User: The target is an N-acetyltransferase from Bacillota, and the sequence may be only one domain of it.
Target sequence: MIETESLILDKAEFSDWKEMYYNVWSQPESAKYMSWSITTNEDDAKIRMIKTIAFQKEHDTYLVYERASGKAIGFAGVEKIGPCTYQEAGICLGPNYVRKGFGKQILWGLIQYCKKEFDAKEFIYSTREENRASNLLAESFGFSMISTVTEIDGKDGHRYNLLQYSLKL
Starting binder, a minibinder of 83 residues: MITKKELAEEAEELLEEFIEESEDEDDKDAYEVLLKMVKKGTKEGFKTFFTFFFKDQRLYPKYLKNPDYADEVEEAIDGFEDE

Structure prediction before any mutation:
């Protein structure tokens, strides 16, 4: 469990399927810069929740809960990519929960988690070049851009640039 | 050596028991979704079932306490086709 001023990051429960569906998984805006496809019906959302719960048991990934409502509003996580190096594994908020400072709290919480739990010495944050909000967030934390990689979106085949940022811990 | 048929039968029986014993409707619904996945007989379905219950006290301690059984289950799962 990772706690911030306004948020709790914790493991998914099956009962979260409906809030995740309506707040996040069905929302084209939430998937815009991500590799996953939107979920289009409630039965598929229940299946997706089961897969999410199973995935989270073996990974450092979490749902994002809003303290004020107790509702699931996004997901976030980290992934080890080197001996002392961790990367962000996706930060996603539903469109009704953006521009509230929550993205900053999540990124801070993930960095502190990696420092405390893994003694991480470097944190990598990757984002699409066109995702201006995500790029501004990385700059606000003092990340340094270290590379650009051209990738292909698996959903529609278009090419995009992925910017990689590094923060020494 | 556990066959695909034996693994499927064991998983289905456990899920039916979990459904019957559960007092929580969300838990029942989750177990029913898993049961449908296991009945399809796919590698993903069985991997999801065992991973979902990885920390479950009724399955997890037995799985960890008998490493020969755990190895046999993992080998049987690897024998299923991807979908």
Structures and outcomes here are all computed: the verdicts rest on predicted interface scores, not on measured affinities. Take the starting binder as the working design. Is the p.Phe52Lys mutant going to bind the target worse?

Advisor: Yes, worse, by prediction. Phe52 sits on the binder's third helix, where its side chain lies against the target's Ile50 and Ile53 and its backbone hydrogen-bonds to the target's Lys57. With Lys52, the model no longer settles on a reliable placement, so no new contacts can be read. The likely reason is that a charged side chain suits two isoleucines poorly. The working design stays as it was.

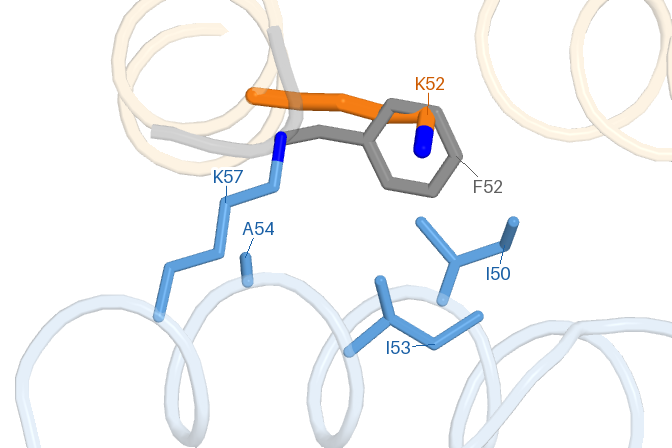
Close-up of p.Phe52Lys, with the old side chain in gray, the new one in orange and the target's Ile50, Ile53, Ala54 and Lys57 in blue. Dashes in these pictures mark polar contacts in a single prediction; the discussion ignores those that don't recur across predictions.

User: Does p.Tyr63Phe weaken the interaction between the binder and the target?

Advisor: Yes, the predicted interaction weakens. Tyr63 is on the binder's fourth helix and has no steady contact with the target. The mutation removes only a hydroxyl group and keeps the aromatic ring, yet the mutant's pose is not modelled with confidence. Nothing in the contacts explains this, since the residue wasn't touching the target to begin with. The mutation is not kept.

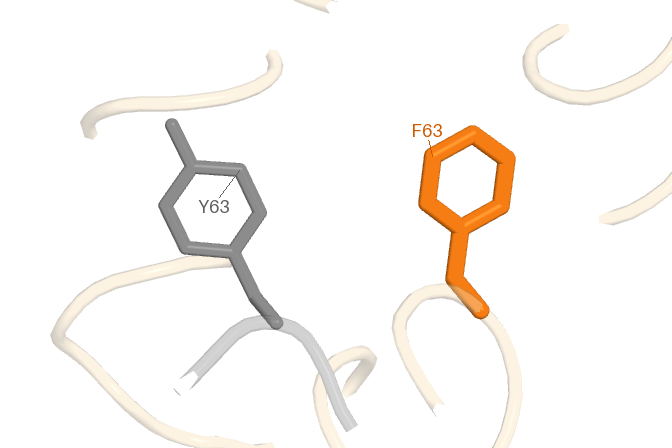
Close-up of p.Tyr63Phe, with the mutant laid onto the working design's pose and no target residue near enough to be drawn.

User: Is binding impaired by p.Met37His?

Advisor: Yes, the prediction is that it's impaired. Met37, on the binder's second helix, rests on the target's Ile50 and Lys51. Methionine is long and nonpolar, so it can cover an isoleucine and also lie along the carbon chain of a lysine. Histidine is more polar, which probably makes it a poorer partner for Ile50. The mutant's interface can't be modelled reliably, so what His37 would touch is unknown. Met37 stays in the working design.

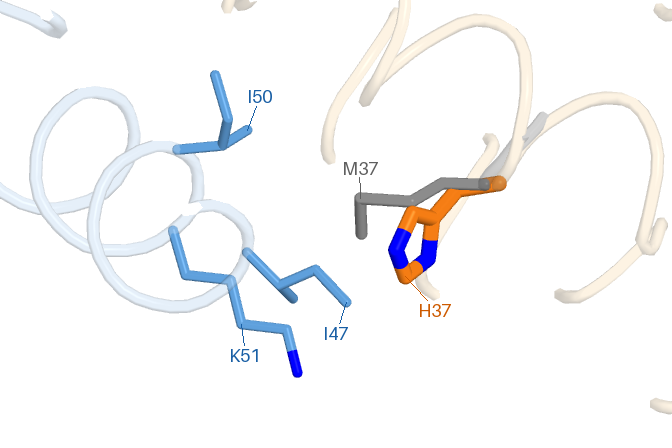
Close-up of p.Met37His, with the mutant laid onto the working design's pose and the target's Ile47, Ile50 and Lys51 drawn.

User: Is the p.Lys55Ser mutant a stronger or weaker binder than the working design?

Advisor: Stronger, according to the prediction. Lys55 lies in the loop after the third helix, and it makes only slight contact with the target's Lys57. Ser55 makes no steady contact at all, so the gain doesn't come from a new interaction. It may come from removing a repulsion, because Lys55 and the target's Lys57 are both positively charged. The mutation is carried forward, and the working design now has Ser55.

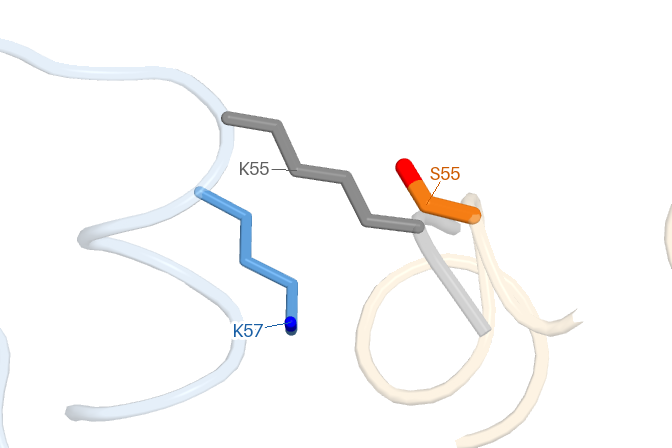
Close-up of p.Lys55Ser, with the target's Lys57 drawn.

User: Now three mutations in one mutant: p.Val33Ser, p.Thr48Gly and p.Phe52Asn. Quick q: do they make the binder bind the target better?

Advisor: No, it's predicted to bind far worse. In the working design, Val33 on the second helix packs against the target's Lys46, Ile47 and Ile50. Thr48 and Phe52, both on the third helix, also reach Ile50, and Phe52 covers Ile53 as well. The mutations replace a nonpolar side chain with a small polar one, strip another back to hydrogen, and swap an aromatic ring for a polar amide. A loss of nonpolar cover around Ile50 would fit the result, though the mutant has no dependable pose to confirm it. Since the three came together, the damage can't be divided among them. None is kept.

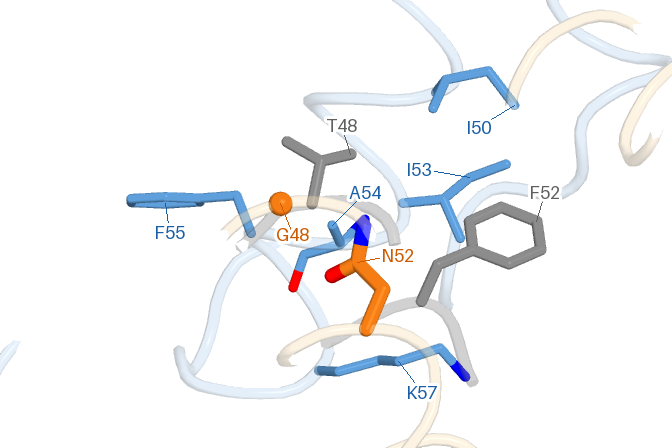
Close-up of p.Phe52Asn and p.Thr48Gly, with the mutant laid onto the working design's pose and the target's Ile50, Ile53, Ala54, Phe55 and Lys57 drawn.

User: Is the p.Ala30Gly mutant predicted to strengthen or weaken binding to the target?

Advisor: It's predicted to weaken it, and by a large margin. Ala30 is on the second helix, with its small side chain against the target's Phe14. Glycine has no side chain to offer that ring, and the model can't place the mutant with any certainty. Glycine also makes helices more flexible, which may matter here as much as the lost contact. Ala30 remains in the working design.

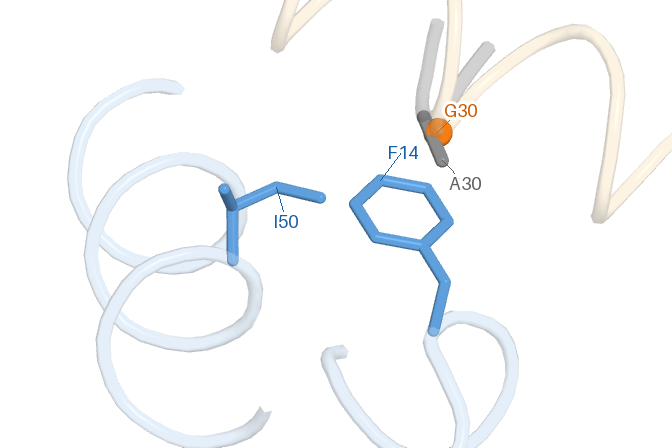
Close-up of p.Ala30Gly, with the target's Phe14 and Ile50 drawn.

User: Back to position 52. Is the p.Phe52Tyr mutant going to bind the target worse?

Advisor: No, better, by prediction. Tyr52 keeps an aromatic ring against the target's Ile50 and Ile53, just as Phe52 did. The model also shows a hydrogen bond from the binder's backbone at this position to the target's Lys57. That bond was present in the starting design but not among the contacts of the current one. It isn't made by tyrosine's new hydroxyl, and no contact is recorded that would account for the hydroxyl's effect, so the source of the gain stays open. The mutation is carried forward, and the working design now has Tyr52 and Ser55.

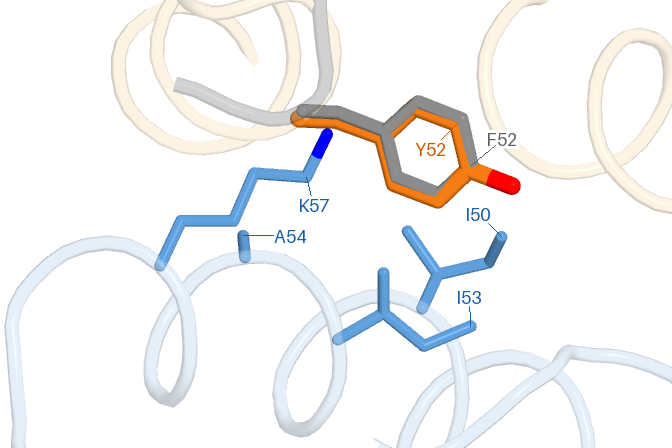
Close-up of p.Phe52Tyr, with the target's Ile50, Ile53, Ala54 and Lys57 drawn.

User: Another triple, all on the second helix: p.Asp26His, p.Leu34Trp and p.Met37Asp. Does it weaken the interaction between the binder and the target?

Advisor: Yes, the prediction is a much weaker interaction. Before the change, Asp26 packs against the target's Ser15, Leu34 against Ile50, and Met37 against Ile47, Ile50 and Lys51. Afterwards, none of the three has a position the model is sure of. Putting a charged aspartate where Met37 met two isoleucines is a plausible cause, and p.Met37His on its own was also predicted to do harm. Still, the histidine and the bulky tryptophan arrived at the same time, so no single mutation can be blamed. The working design is unchanged.

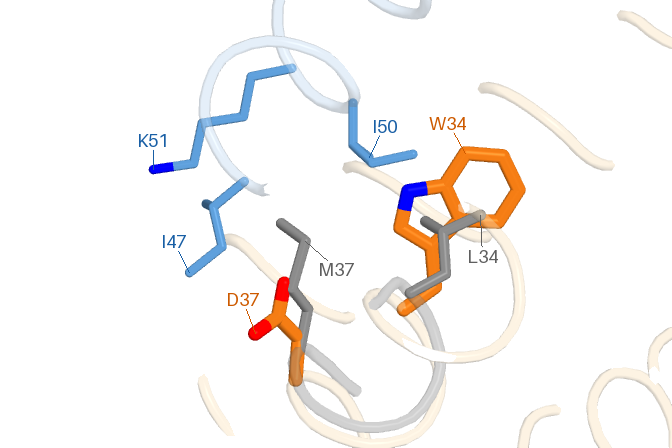
Close-up of p.Leu34Trp and p.Met37Asp, with the mutant laid onto the working design's pose and the target's Ile47, Ile50 and Lys51 drawn.

User: Next, p.Thr51Gly, p.Tyr63Phe and p.Asp78Glu together. Is binding impaired by them?

Advisor: Not at all; predicted binding is enhanced. That is surprising on one count, because Thr51, on the third helix, packs on the target's Ala54 and Glu58 and hydrogen-bonds to Glu58. Gly51 gives up that bond and only grazes Ala54 and Lys57. Meanwhile Phe54, in the nearby loop, gains contacts with the target's Lys57 and Glu58. Perhaps the smaller residue at 51 leaves room for that. Positions 63 and 78 have no steady target contact before or after. p.Tyr63Phe alone looked harmful in the starting design, so its effect may depend on its surroundings, and the credit can't be assigned to any one mutation. All three are carried forward, joining Tyr52 and Ser55.

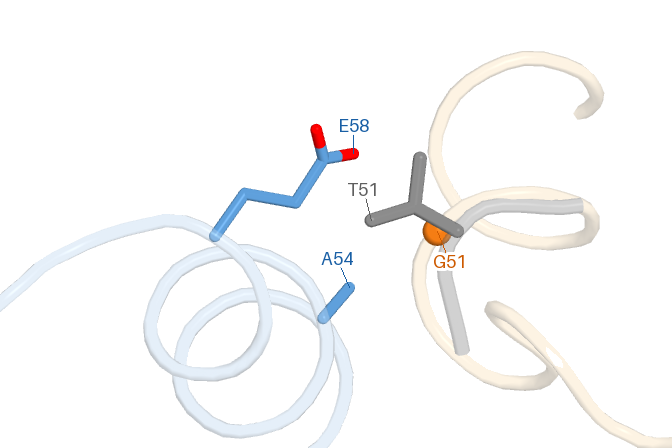
Close-up of p.Thr51Gly, with the target's Ala54 and Glu58 drawn.

User: Is the p.Phe54Leu mutant a stronger or weaker binder than the working design?

Advisor: Neither; it's predicted to be about on par. Phe54 packs on the target's Lys57 and Glu58, and Leu54 packs on the same two residues. Leucine is smaller and lacks the ring, but it's still nonpolar, which seems to be enough at this spot. With no clear gain, Phe54 stays.

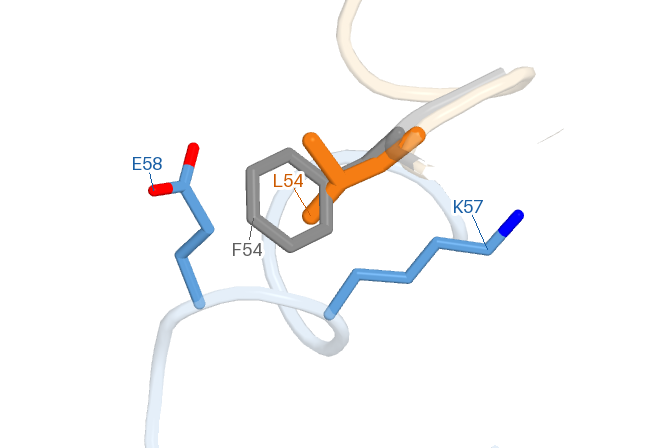
Close-up of p.Phe54Leu, with the target's Lys57 and Glu58 drawn.

User: Quick q: does p.Val33Ile make the binder bind the target better?

Advisor: No, predicted binding stays about the same. Val33 packs on the target's Lys46, Ile47 and Ile50. The slightly larger Ile33 keeps Lys46 and Ile50, gives up Ile47 and picks up Phe14, while the binder's Met37 loses its contact with Lys51. The gains and losses may roughly cancel, as both side chains are nonpolar and similar in size. Val33 is retained.

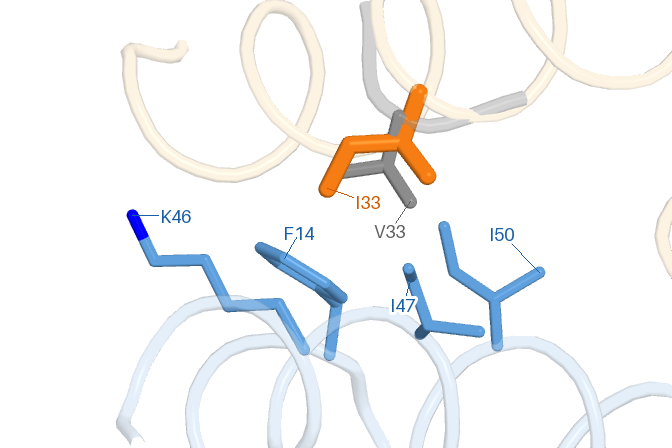
Close-up of p.Val33Ile, with the target's Phe14, Lys46, Ile47 and Ile50 drawn.

User: Is the p.Asp29Glu mutant predicted to strengthen or weaken binding to the target?

Advisor: Neither; predicted binding stays about the same. Asp29, on the second helix, packs on the target's Phe14. Glu29 does that too, and its longer acidic side chain also packs on Lys46 and forms a salt bridge with it. The opposite charges make sense of the new contact, but it brings no predicted gain. Such a bridge on a protein's surface often adds little, because both charges must give up water. Asp29 stays.

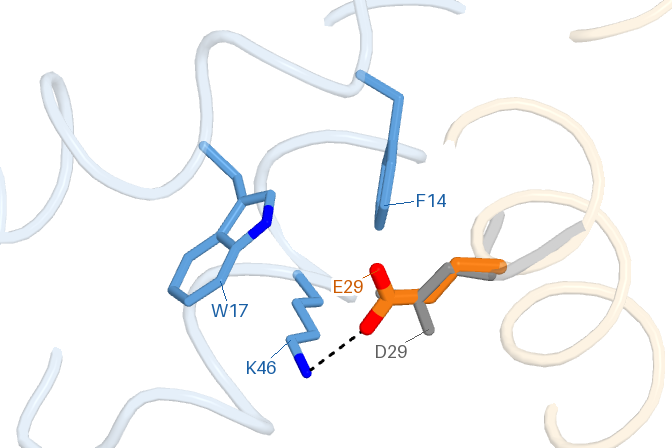
Close-up of p.Asp29Glu, with the target's Phe14, Trp17 and Lys46 drawn.

User: Is the p.Phe54Arg mutant going to bind the target worse?

Advisor: No, about equally, by prediction. Arg54 still packs on the target's Lys57 and Glu58, and it adds a salt bridge to Glu58. Its positive charge suits Glu58 but not the neighbouring Lys57, which may be why the extra bridge doesn't show up as a gain. Phenylalanine, leucine and arginine all come out much alike here, so position 54 looks tolerant. The working design keeps Phe54.

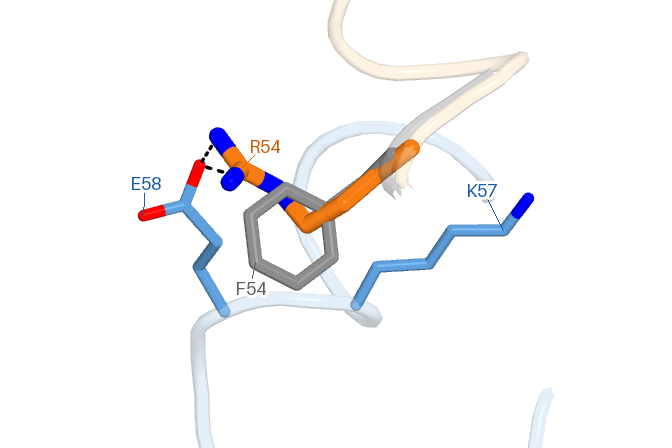
Close-up of p.Phe54Arg, with the target's Lys57 and Glu58 drawn.

User: Does p.Thr48Trp weaken the interaction between the binder and the target?

Advisor: No, the interaction is essentially unaffected in the prediction. Thr48 packs on the target's Ile50 and Lys51. The much larger Trp48 keeps Lys51 and reaches Ala54, but it no longer packs on Ile50, and the binder's Met37 loses its contact with Lys51. The big ring seems to trade contacts rather than add to them. Thr48 stays.

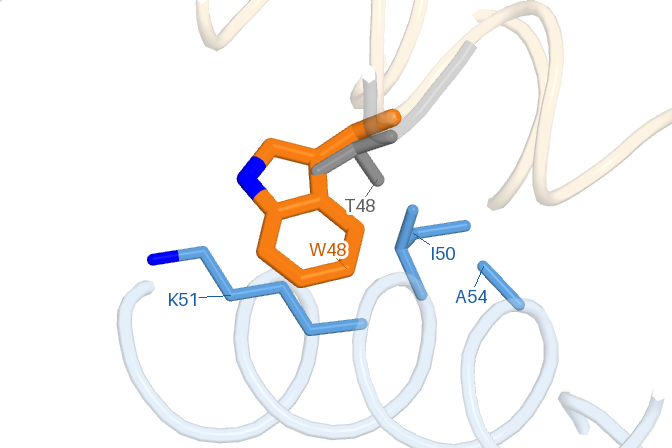
Close-up of p.Thr48Trp, with the target's Ile50, Lys51 and Ala54 drawn.

User: Is binding impaired by p.Ala30Arg?

Advisor: Yes, badly impaired, according to the prediction. Arg30 still packs on the target's Phe14, as Ala30 does, so the listed contact doesn't explain the loss. The likeliest cause is size: arginine is far bulkier than alanine, and it also brings a charge into a place that held a small nonpolar group. Ala30 is kept.

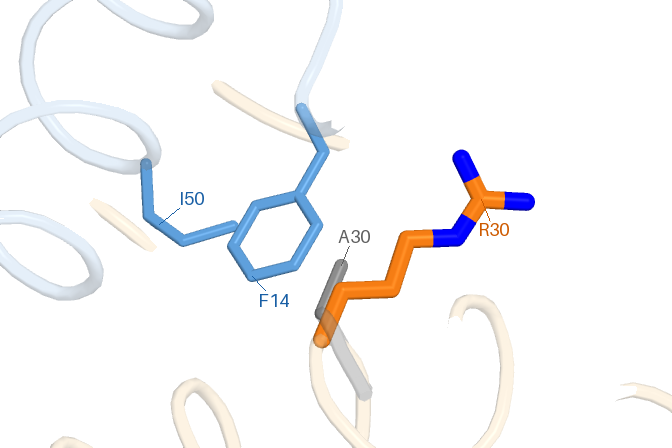
Close-up of p.Ala30Arg, with the target's Phe14 and Ile50 drawn.

User: Last, p.Asp29Thr, p.Ala30Ser and p.Tyr52Phe together. Is this mutant a stronger or weaker binder than the working design?

Advisor: Weaker, by prediction. The contacts hardly change: Thr29 and Ser30 still pack on the target's Phe14, and Phe52 keeps Ile50, Ile53 and the backbone hydrogen bond to Lys57. They therefore don't explain the drop. Going back from tyrosine to phenylalanine at 52 fits the earlier gain from the opposite change, but the other two mutations could contribute as well. The working design stands.

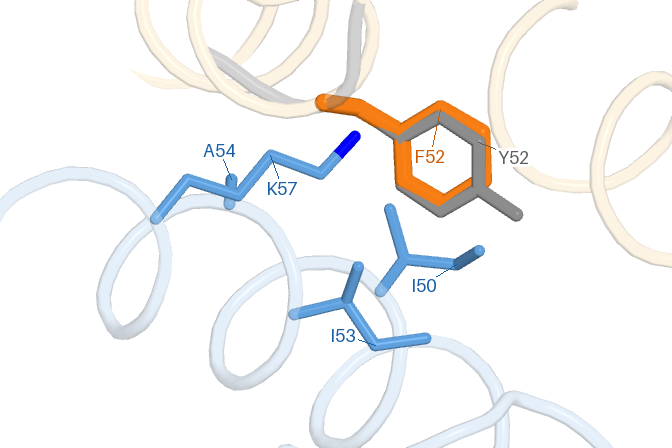
Close-up of p.Tyr52Phe, with the target's Ile50, Ile53, Ala54 and Lys57 drawn.

User: So which design comes out best, and what does this target want from a binder?

Advisor: The best is the working design with p.Thr51Gly, p.Phe52Tyr, p.Lys55Ser, p.Tyr63Phe and p.Asp78Glu, predicted to be far better than the starting binder.
Final design: MITKKELAEEAEELLEEFIEESEDEDDKDAYEVLLKMVKKGTKEGFKTFFGYFFSDQRLYPKFLKNPDYADEVEEAIEGFEDE

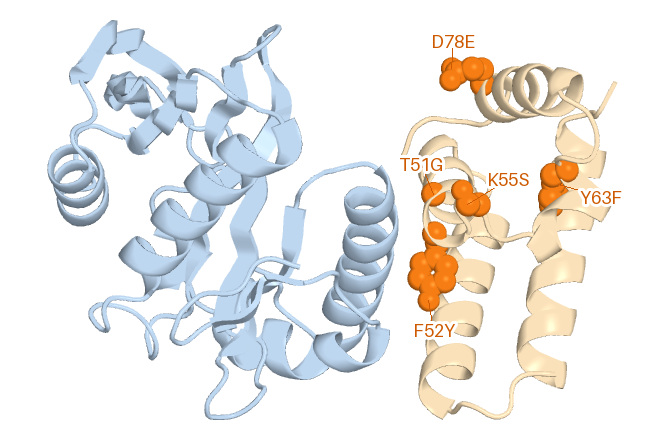
The whole final complex, with the target in pale blue, the binder in pale orange and the side chains that differ from the start as orange spheres.

The predictions favor a nonpolar surface on the binder's second and third helices, set against the target's Ile47, Ile50 and Ile53, with Phe14 at one end. Position 52 wants an aromatic ring, tyrosine over phenylalanine, and not lysine. Position 37 favors methionine over histidine. Position 33 accepts valine or isoleucine. Leu34 also covers Ile50, but it was changed only alongside others, so its own weight is unknown.

Position 30, facing Phe14, wants alanine: glycine and arginine are both predicted to be very costly, and serine was tried only in company. Near the target's lysines, acidic residues fit at 29 and 44, though a longer acid at 29 brings no gain, and 44 was never varied. In the loop, serine is favored over lysine at 55, close to Lys57, while 54 is tolerant. Glycine at 51 is acceptable in the best design, but its own share of the gain is unproven.

What to avoid, then, is placing charge against the isoleucines, changing the size of Ala30, or counting on one added salt bridge to improve binding.